The binder covers a patch on the Smr domain of endonuclease MutS2 from Gemmatimonas aurantiaca. This surface includes a strand, a short helical segment bearing a tryptophan, nearby loops and part of another helix, with lysine, arginine and glutamate side chains supplying charge. All structures and binding effects described here are inferred by computation, not observed in experiments.

Target sequence: VDVRGLRVDEVDDQVLQALDAAVRNDLRELRIIHGKGTGALRSRVSEMLKKDTRVTGFRLGAWNEGGAGVTVAELA

Starting design, an 83-residue minibinder: PSLEDRAIAVMRRLAGKSPALSAGYRSVARYLQGARTVSAKIRVAERLLDYNADVAELLSEADRREIKAAGEDLLAELRRERQ

In silico complex, binder last:
């Protein structure tokens, strides 16, 4: 899911919808493209993933995954 | 150990301490080891410095100083080798 350019309050709905879809489709990971910017979107995404019980872990992307501009969520 | 080996050791230690940073620092270390020319290594070192700045809030002050120094020392060494 790509949330670049969204307001922080818009990000919540997009990330939740993407998590729901990924879990419904038995995906093991979800990529969330938030960009580098000021870090606000990255921080909001991290907060959401920490709270969601379907998420077993998350990390920033490797360089070929987008680096610090992408968060990869690991799903149960 | 070379400045490259020292930088890689720091990167691997940071990757081991932080799940969030693991893929980033491990991939930088792989790209650095895999680069075949001094110019390619310079590009990787420059990206390392950018990555350090991008993730600075996730590093302790001591770790931030250590990886910054390792990256800067390596980059300076590589630039001298190209000259």
């Amino acid at each position: 899911v790509d949330v670049r350019g969204l307001r922080v309050d818009e990000v919540d709905d997009q990330v939740l919808q993407a998590l729901d879809a990924a879990v419904r489709n038995d995906l093991r990971e979800l990529r969330i493209i938030h960009g580098k910017g000021t870090g606000a979107l990255r921080s909001r995404v991290s907060e959401m993933l920490k709270k969601d019980t379907r998420v077993t872990g998350f990390r920033l992307g490797a360089w070929n995954e987008g680096g610090a501009g992408v968060t990869v969520a690991e799903l149960a | 150990p070379s400045l490259e080996d020292r930088a890689i050791a720091v990167m691997r230690r940071l990757a081991g301490k932080s799940p969030a940073l693991s893929a980033g620092y491990r991939s930088v270390a792989r790209y650095l080891q895999g680069a075949r020319t001094v110019s390619a290594k310079i590009r990787v070192a420059e990206r390392l410095l950018d990555y350090n700045a991008d993730v600075a809030e996730l590093l302790s002050e001591a770790d931030r100083r250590e990886i910054k120094a390792a990256g800067e020392d390596l980059l300076a060494e590589l630039r001298r080798e190209r000259q």

The binder meets the target through its second and third helices. In the starting design, helix 2 lies along target R59 to W63, while helix 3 reaches W63, A68, K36 and R42 of the target.

## Variant 1: A20M

Provided A20M is present, the binder's hold on the target is predicted to tighten. The alanine, in helix 2, makes a backbone-to-backbone hydrogen bond with target L60. Methionine keeps that bond and also lies against target F58, R59 and L60, so its long, flexible side chain probably helps by covering strand surface that alanine cannot reach. This variant becomes the running best.

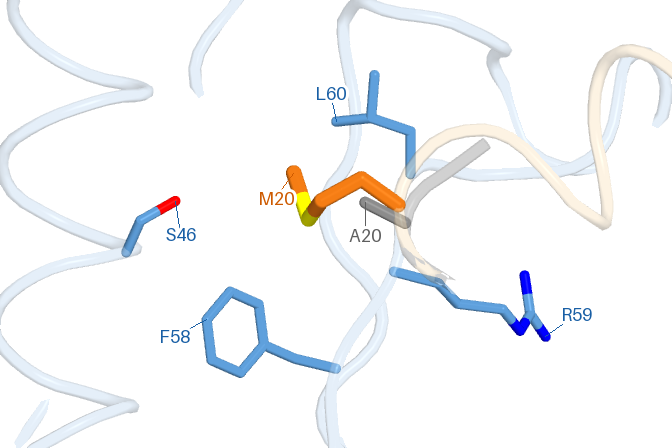
A20M beside target S46, F58, R59 and L60, with the old side chain in gray, the new one in orange and target residues in blue. Only one of the repeated predictions is pictured each time, with dashes for its possible hydrogen bonds; a bond that most other predictions lack is treated as absent in the text.

## Variant 2: G24Y/V44D/L58E

The computed effect of G24Y/V44D/L58E is reduced engagement relative to the running best. Y24 presses against target W63 and G67, where glycine made only light contact. D44 puts a charge against target W63 in place of a nonpolar valine, and E58 only grazes target R42. Crowding or the cost of burying a carboxylate could be responsible, but the effects cannot be separated. None of the replacements is kept.

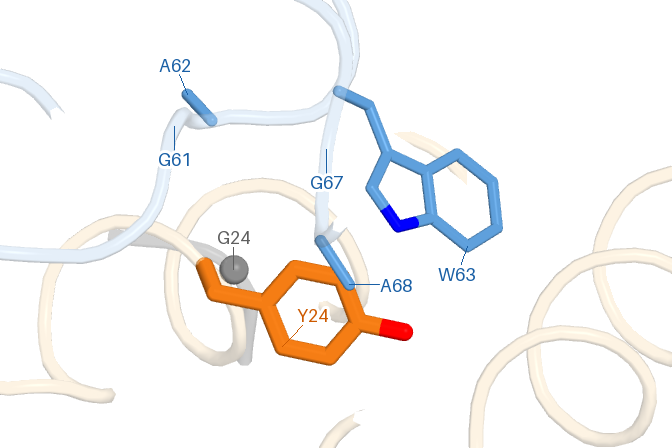
G24Y with target G61, A62, W63, G67 and A68.

## Variant 3: V28G

V28G is predicted to be highly favorable for binding. Valine in helix 2 rests against target W63, which glycine hardly reaches. However, binder G24 and R47 gain hydrogen bonds to W63, and binder S27 gains contact with target A62. Removing the side chain appears to let the tryptophan segment settle closer. The running best now carries A20M/V28G.

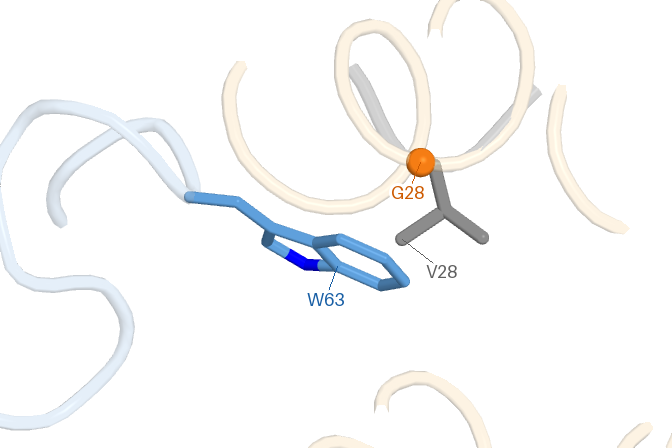
V28G beside target W63.

## Variant 4: V44W

The binding prediction for V44W is essentially no change. Both side chains contact target W63 from helix 3, and binder M11 now meets it too. The position seems to have room for a large nonpolar group without rewarding the extra surface. V44 stays.

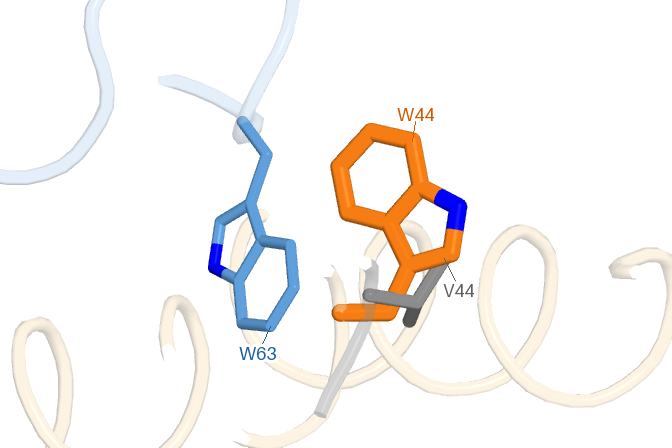
V44W beside target W63.

## Variant 5: R47Q

With R47Q, modelled binding comes out about equal to the running best. Glutamine in helix 3 still lies against target W63 but lacks arginine's hydrogen bond to its backbone, which suggests that this bond is dispensable. The replacement is not carried forward.

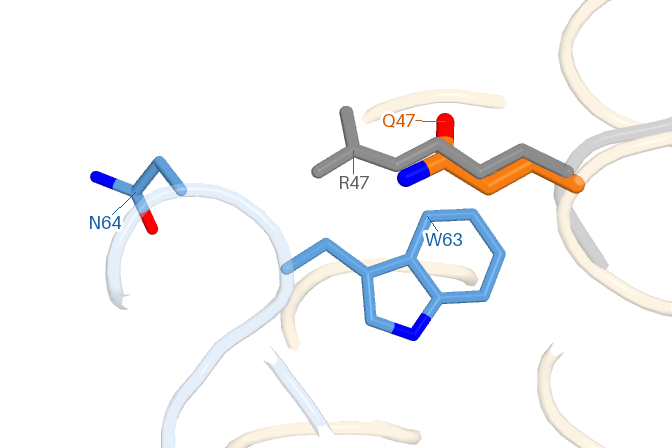
R47Q with target W63 and N64.

## Variant 6: Y51L

For Y51L, predicted binding suffers. Leucine keeps this helix 3 position in contact with target W63, but its neighbors rearrange: binder L48 loses W63, and binder S27 shifts its packing from target A62 to W63. The broad tyrosine ring may help hold the tryptophan in a good orientation. Y51 is retained.

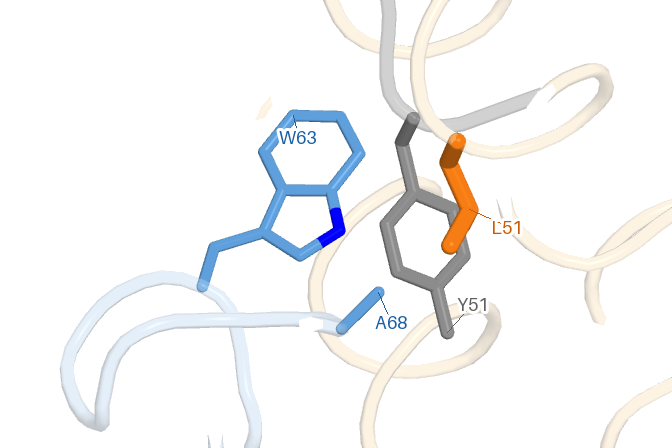
Y51L with target W63 and A68.

## Variant 7: Y31E/Y51L/L58F

When Y31E/Y51L/L58F is present, the binder's hold is expected to loosen. E31 offers target W63 an acid in place of an aromatic ring, L51 scarcely reaches it, and F58 gains contact with target R42. Binder S27 and L48 change as they do with Y51L alone. That replacement could account for the loss, leaving the effects of the other two uncertain. The running best stands.

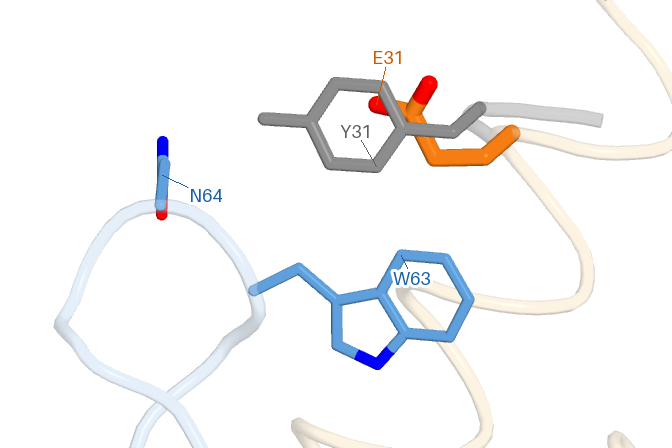
Y31E with target W63 and N64.

## Variant 8: L21G

L21G lowers computed target engagement relative to the running best. Leucine only brushes target L60, glycine makes no lasting contact, and binder S27 loses its packing against target A62. So little direct contact is at stake that the cause may be indirect, perhaps glycine making helix 2 less stable. L21 stays.

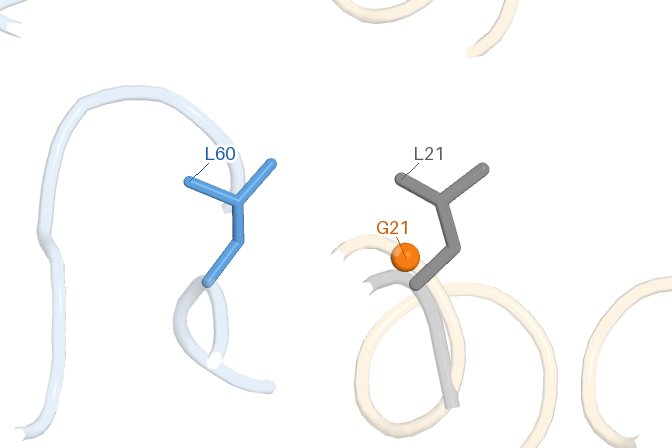
L21G beside target L60.

## Variant 9: G28D

G28D is predicted to be highly unfavorable for binding. Like glycine, aspartate hardly contacts target W63, yet the hydrogen bonds from binder G24 and R47 to W63 vanish, as does the packing of binder S27 on target A62. These are the contacts that arrived with V28G, and a new one between binder Y51 and target A68 does not compensate. Valine and aspartate together suggest that this position needs empty space, and G28 is kept.

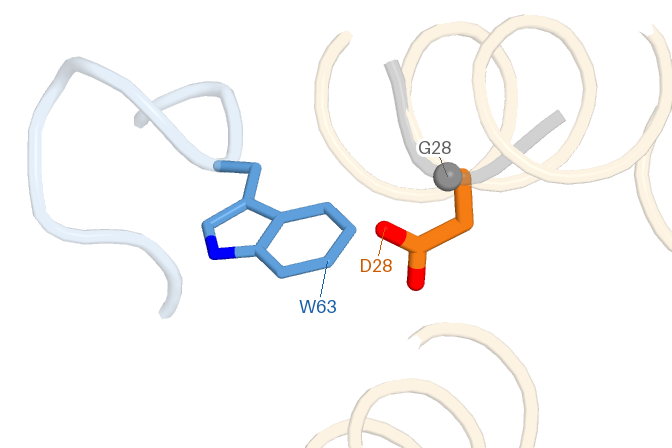
G28D beside target W63.

## Variant 10: M20F

The computed call for M20F is no appreciable change in binding. Phenylalanine covers target F58, R59 and L60 as methionine does and preserves the backbone hydrogen bond. Either large nonpolar side chain appears to suit the strand. M20 remains in the running best.

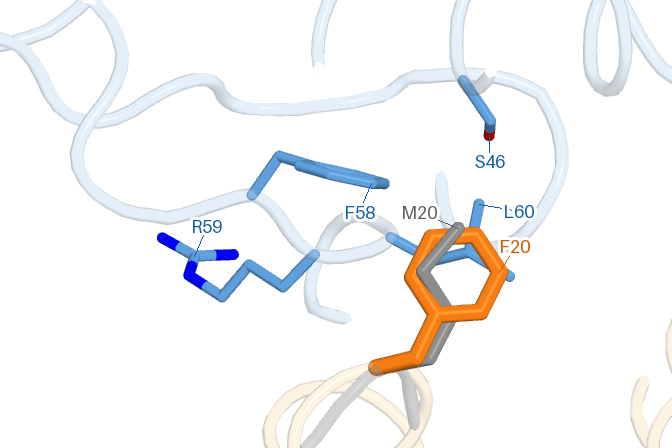
M20F with target S46, F58, R59 and L60.

## Variant 11: M20F/S27W/Y51I

With M20F/S27W/Y51I, predicted binding comes out far weaker than for the running best. The binder cannot be placed reliably, so its new contacts are unknown. Since M20F alone is neutral, suspicion falls on the other two replacements, which remove a serine hydrogen-bonded to the backbone of target W63 and a tyrosine resting against that residue. All three are dropped.

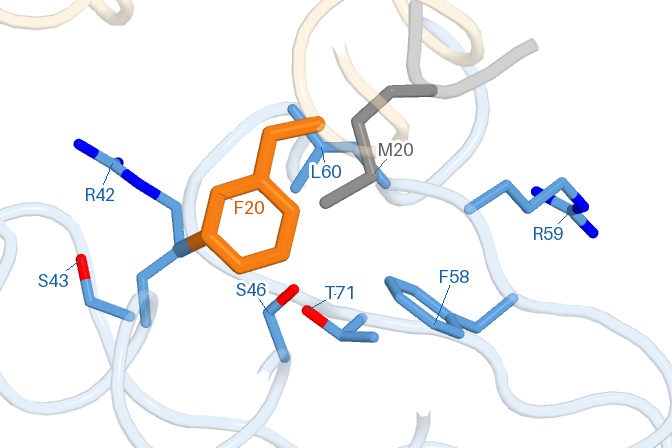
M20F with target R42, S46, F58, R59 and L60.

## Variant 12: P19R/R47T/E57D

In the case of P19R/R47T/E57D, modelled binding improves. Proline in helix 2 only skims target R59, whereas R19 forms a salt bridge with target E74. T47 stays against target W63 without arginine's hydrogen bond, and D57 preserves the salt bridge to target R42. The added charge pair is a plausible contributor, although no variant isolates it. All three replacements join A20M/V28G in the running best.

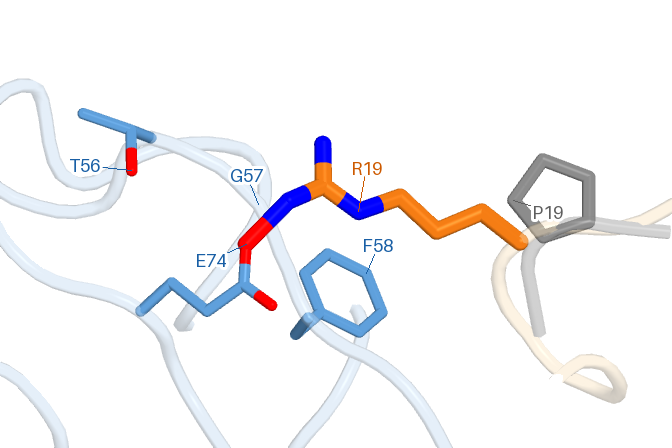
P19R with target T56, G57, F58 and E74.

## Variant 13: S22D

With S22D in place, the binder's grip is expected to stay about the same. Serine in helix 2 has marginal contact with target R59, and aspartate forms no persistent interaction despite its complementary charge. Binder Y51 picks up target G67 with no evident benefit. S22 is retained.

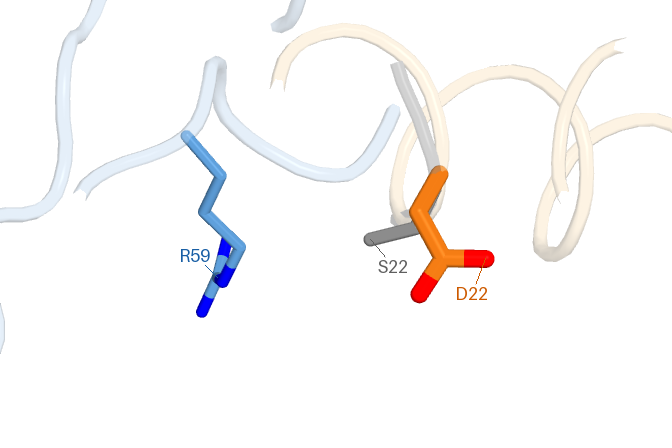
S22D beside target R59.

## Variant 14: A23M/Y51V/D54Q

The modelled effect of A23M/Y51V/D54Q is sharply reduced engagement. M23 contacts target R59 and A62 as alanine does. V51 keeps target W63 but loses A68, and Q54 gives up the salt bridge to target K36 while gaining a backbone hydrogen bond to target R42. Binder D50 pairs with K36 instead, and binder S27 gains packing on W63. Losing the ring at 51 and the charge at 54 may both matter, though their shares are unknown. The running best is unchanged.

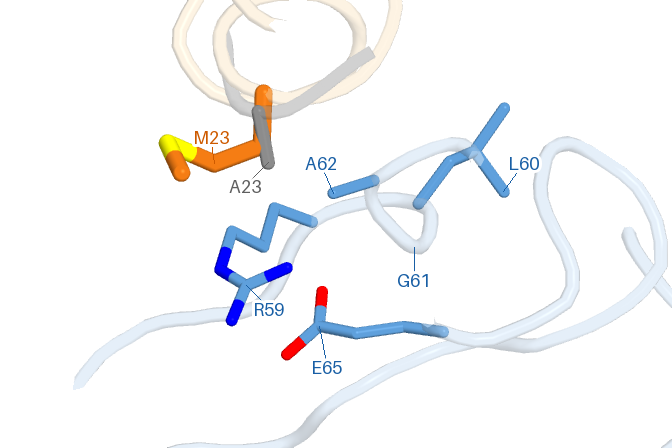
A23M with target R59, L60, G61, A62 and E65.

## Variant 15: E81R

E81R is predicted to be neutral for binding. The position lies in helix 4, and neither side chain makes sustained contact with the target, which probably explains why reversing the charge matters so little. E81 stays.

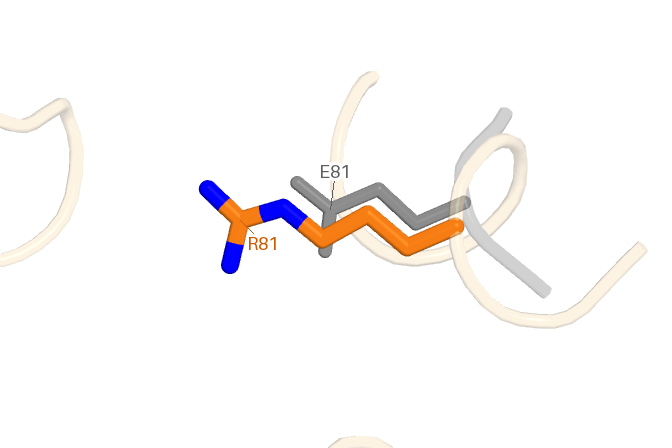
E81R, with no target residue near enough to be drawn.

## Variant 16: G24R/D54Y/D57H

The binding prediction for G24R/D54Y/D57H is a large loss. No dependable bound arrangement emerges, so only the old contacts offer clues. Binder D54 and D57 pair with target K36 and R42, and both acids are removed. Arginine also adds bulk where the backbone of binder G24 approaches target W63. Any of these changes could contribute, and none is kept.

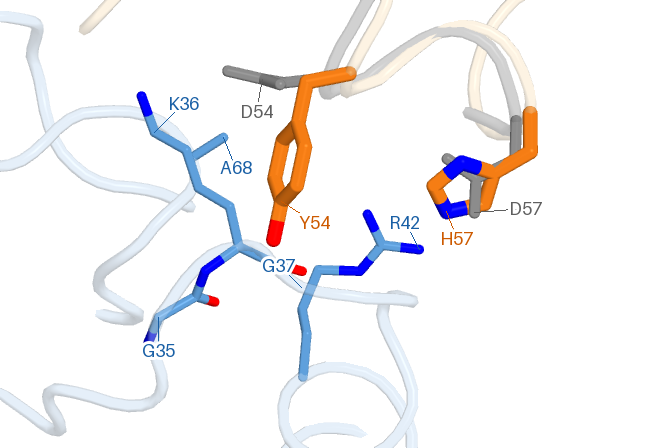
D54Y and D57H laid onto the pose of the running best, with target K36, R42 and A68.

## Variant 17: R19V/G24S/L48T

With R19V/G24S/L48T, computed binding comes out far weaker than for the running best. The binder's placement is again uncertain. Valine cannot form the salt bridge to target E74, serine adds a side chain where glycine hydrogen-bonds to target W63, and threonine is shorter and more polar than the leucine lying against W63. The individual costs are unresolved, and the variant is set aside.

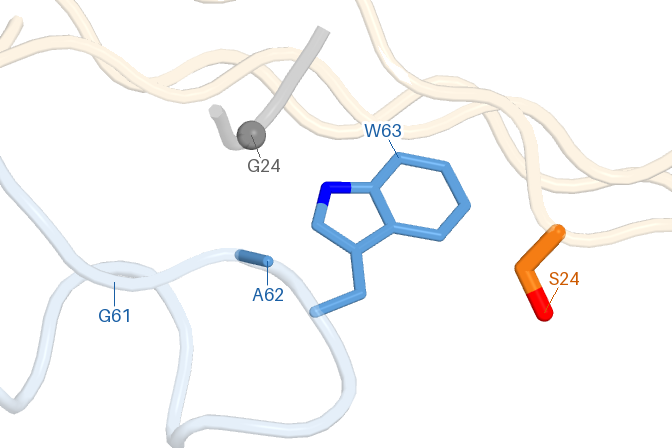
G24S laid onto the pose of the running best, with target G61, A62 and W63.

## Variant 18: T47K

As for T47K, predicted binding is largely unaffected. Lysine contacts target W63 as threonine does. Together with R47Q, this suggests that position 47 accepts polar side chains of various lengths and needs no positive charge. T47 remains.

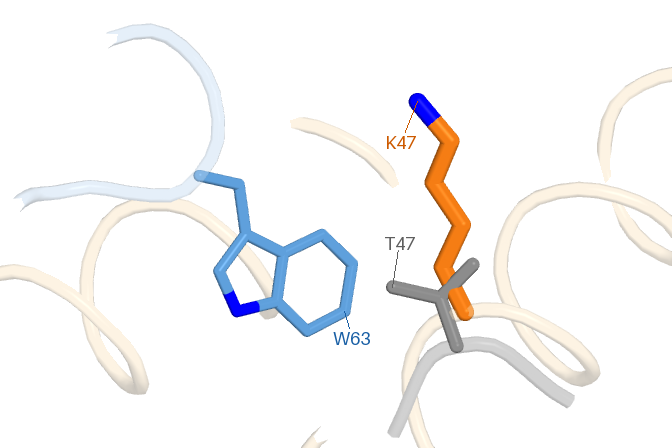
T47K beside target W63.

## Variant 19: S27W

Once S27W is present, the binder's hold is predicted to loosen. Tryptophan maintains contact with target A62 from helix 2 but loses serine's hydrogen bond to the backbone of target W63. A small hydroxyl apparently suits this stretch of backbone better than a bulky ring. S27 is kept.

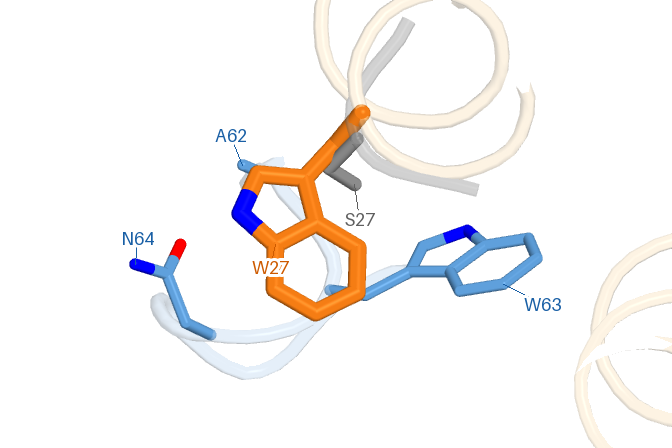
S27W with target A62, W63 and N64.

## The best design and what the predictions favor

The best design overall is variant 12, which carries P19R/A20M/V28G/R47T/E57D. It ranks far above the starting design in predicted binding, and its interface is modelled with confidence.

Final sequence: PSLEDRAIAVMRRLAGKSRMLSAGYRSGARYLQGARTVSAKIRVAETLLDYNADVADLLSEADRREIKAAGEDLLAELRRERQ

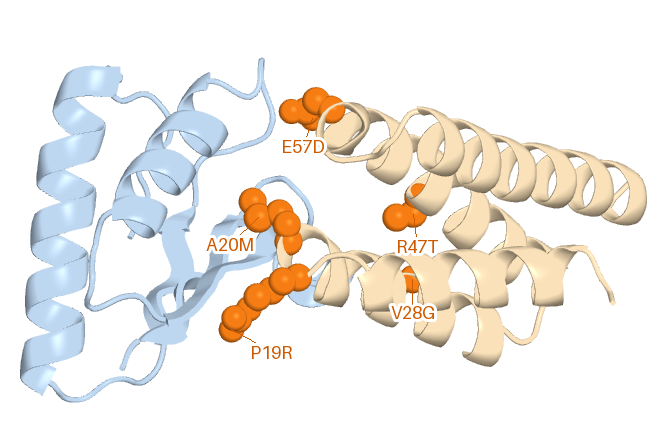
The whole final complex, with the target in pale blue, the binder in pale orange and side chains that differ from the start as orange spheres.

Above all, the predictions favor a binder that makes room for target W63 and surrounds it. Glycine at binder position 28 has the clearest support, since both valine and aspartate fare far worse. Binder G24 and S27 supply hydrogen bonds, while Y31, V44, T47, L48 and Y51 line the site. Single replacements support serine at 27 and tyrosine at 51, and show some freedom at 44 and 47. The case for G24, Y31 and L48 rests on their contacts and on combined replacements.

Along the target strand, the predictions favor a large nonpolar side chain at binder position 20, either methionine or phenylalanine, with its backbone bonded to target L60. Complementary charges complete the best design: binder R19 pairs with target E74, and binder D54 and D57 with target K36 and R42, although none of these pairs is tested alone.

The changes to avoid, by these predictions, are a side chain at 28, bulk at 27, an aliphatic residue at 51 and glycine at 21. More tentatively, they also disfavor enlarging G24, placing acids against target W63, and removing the acids that face target K36 and R42.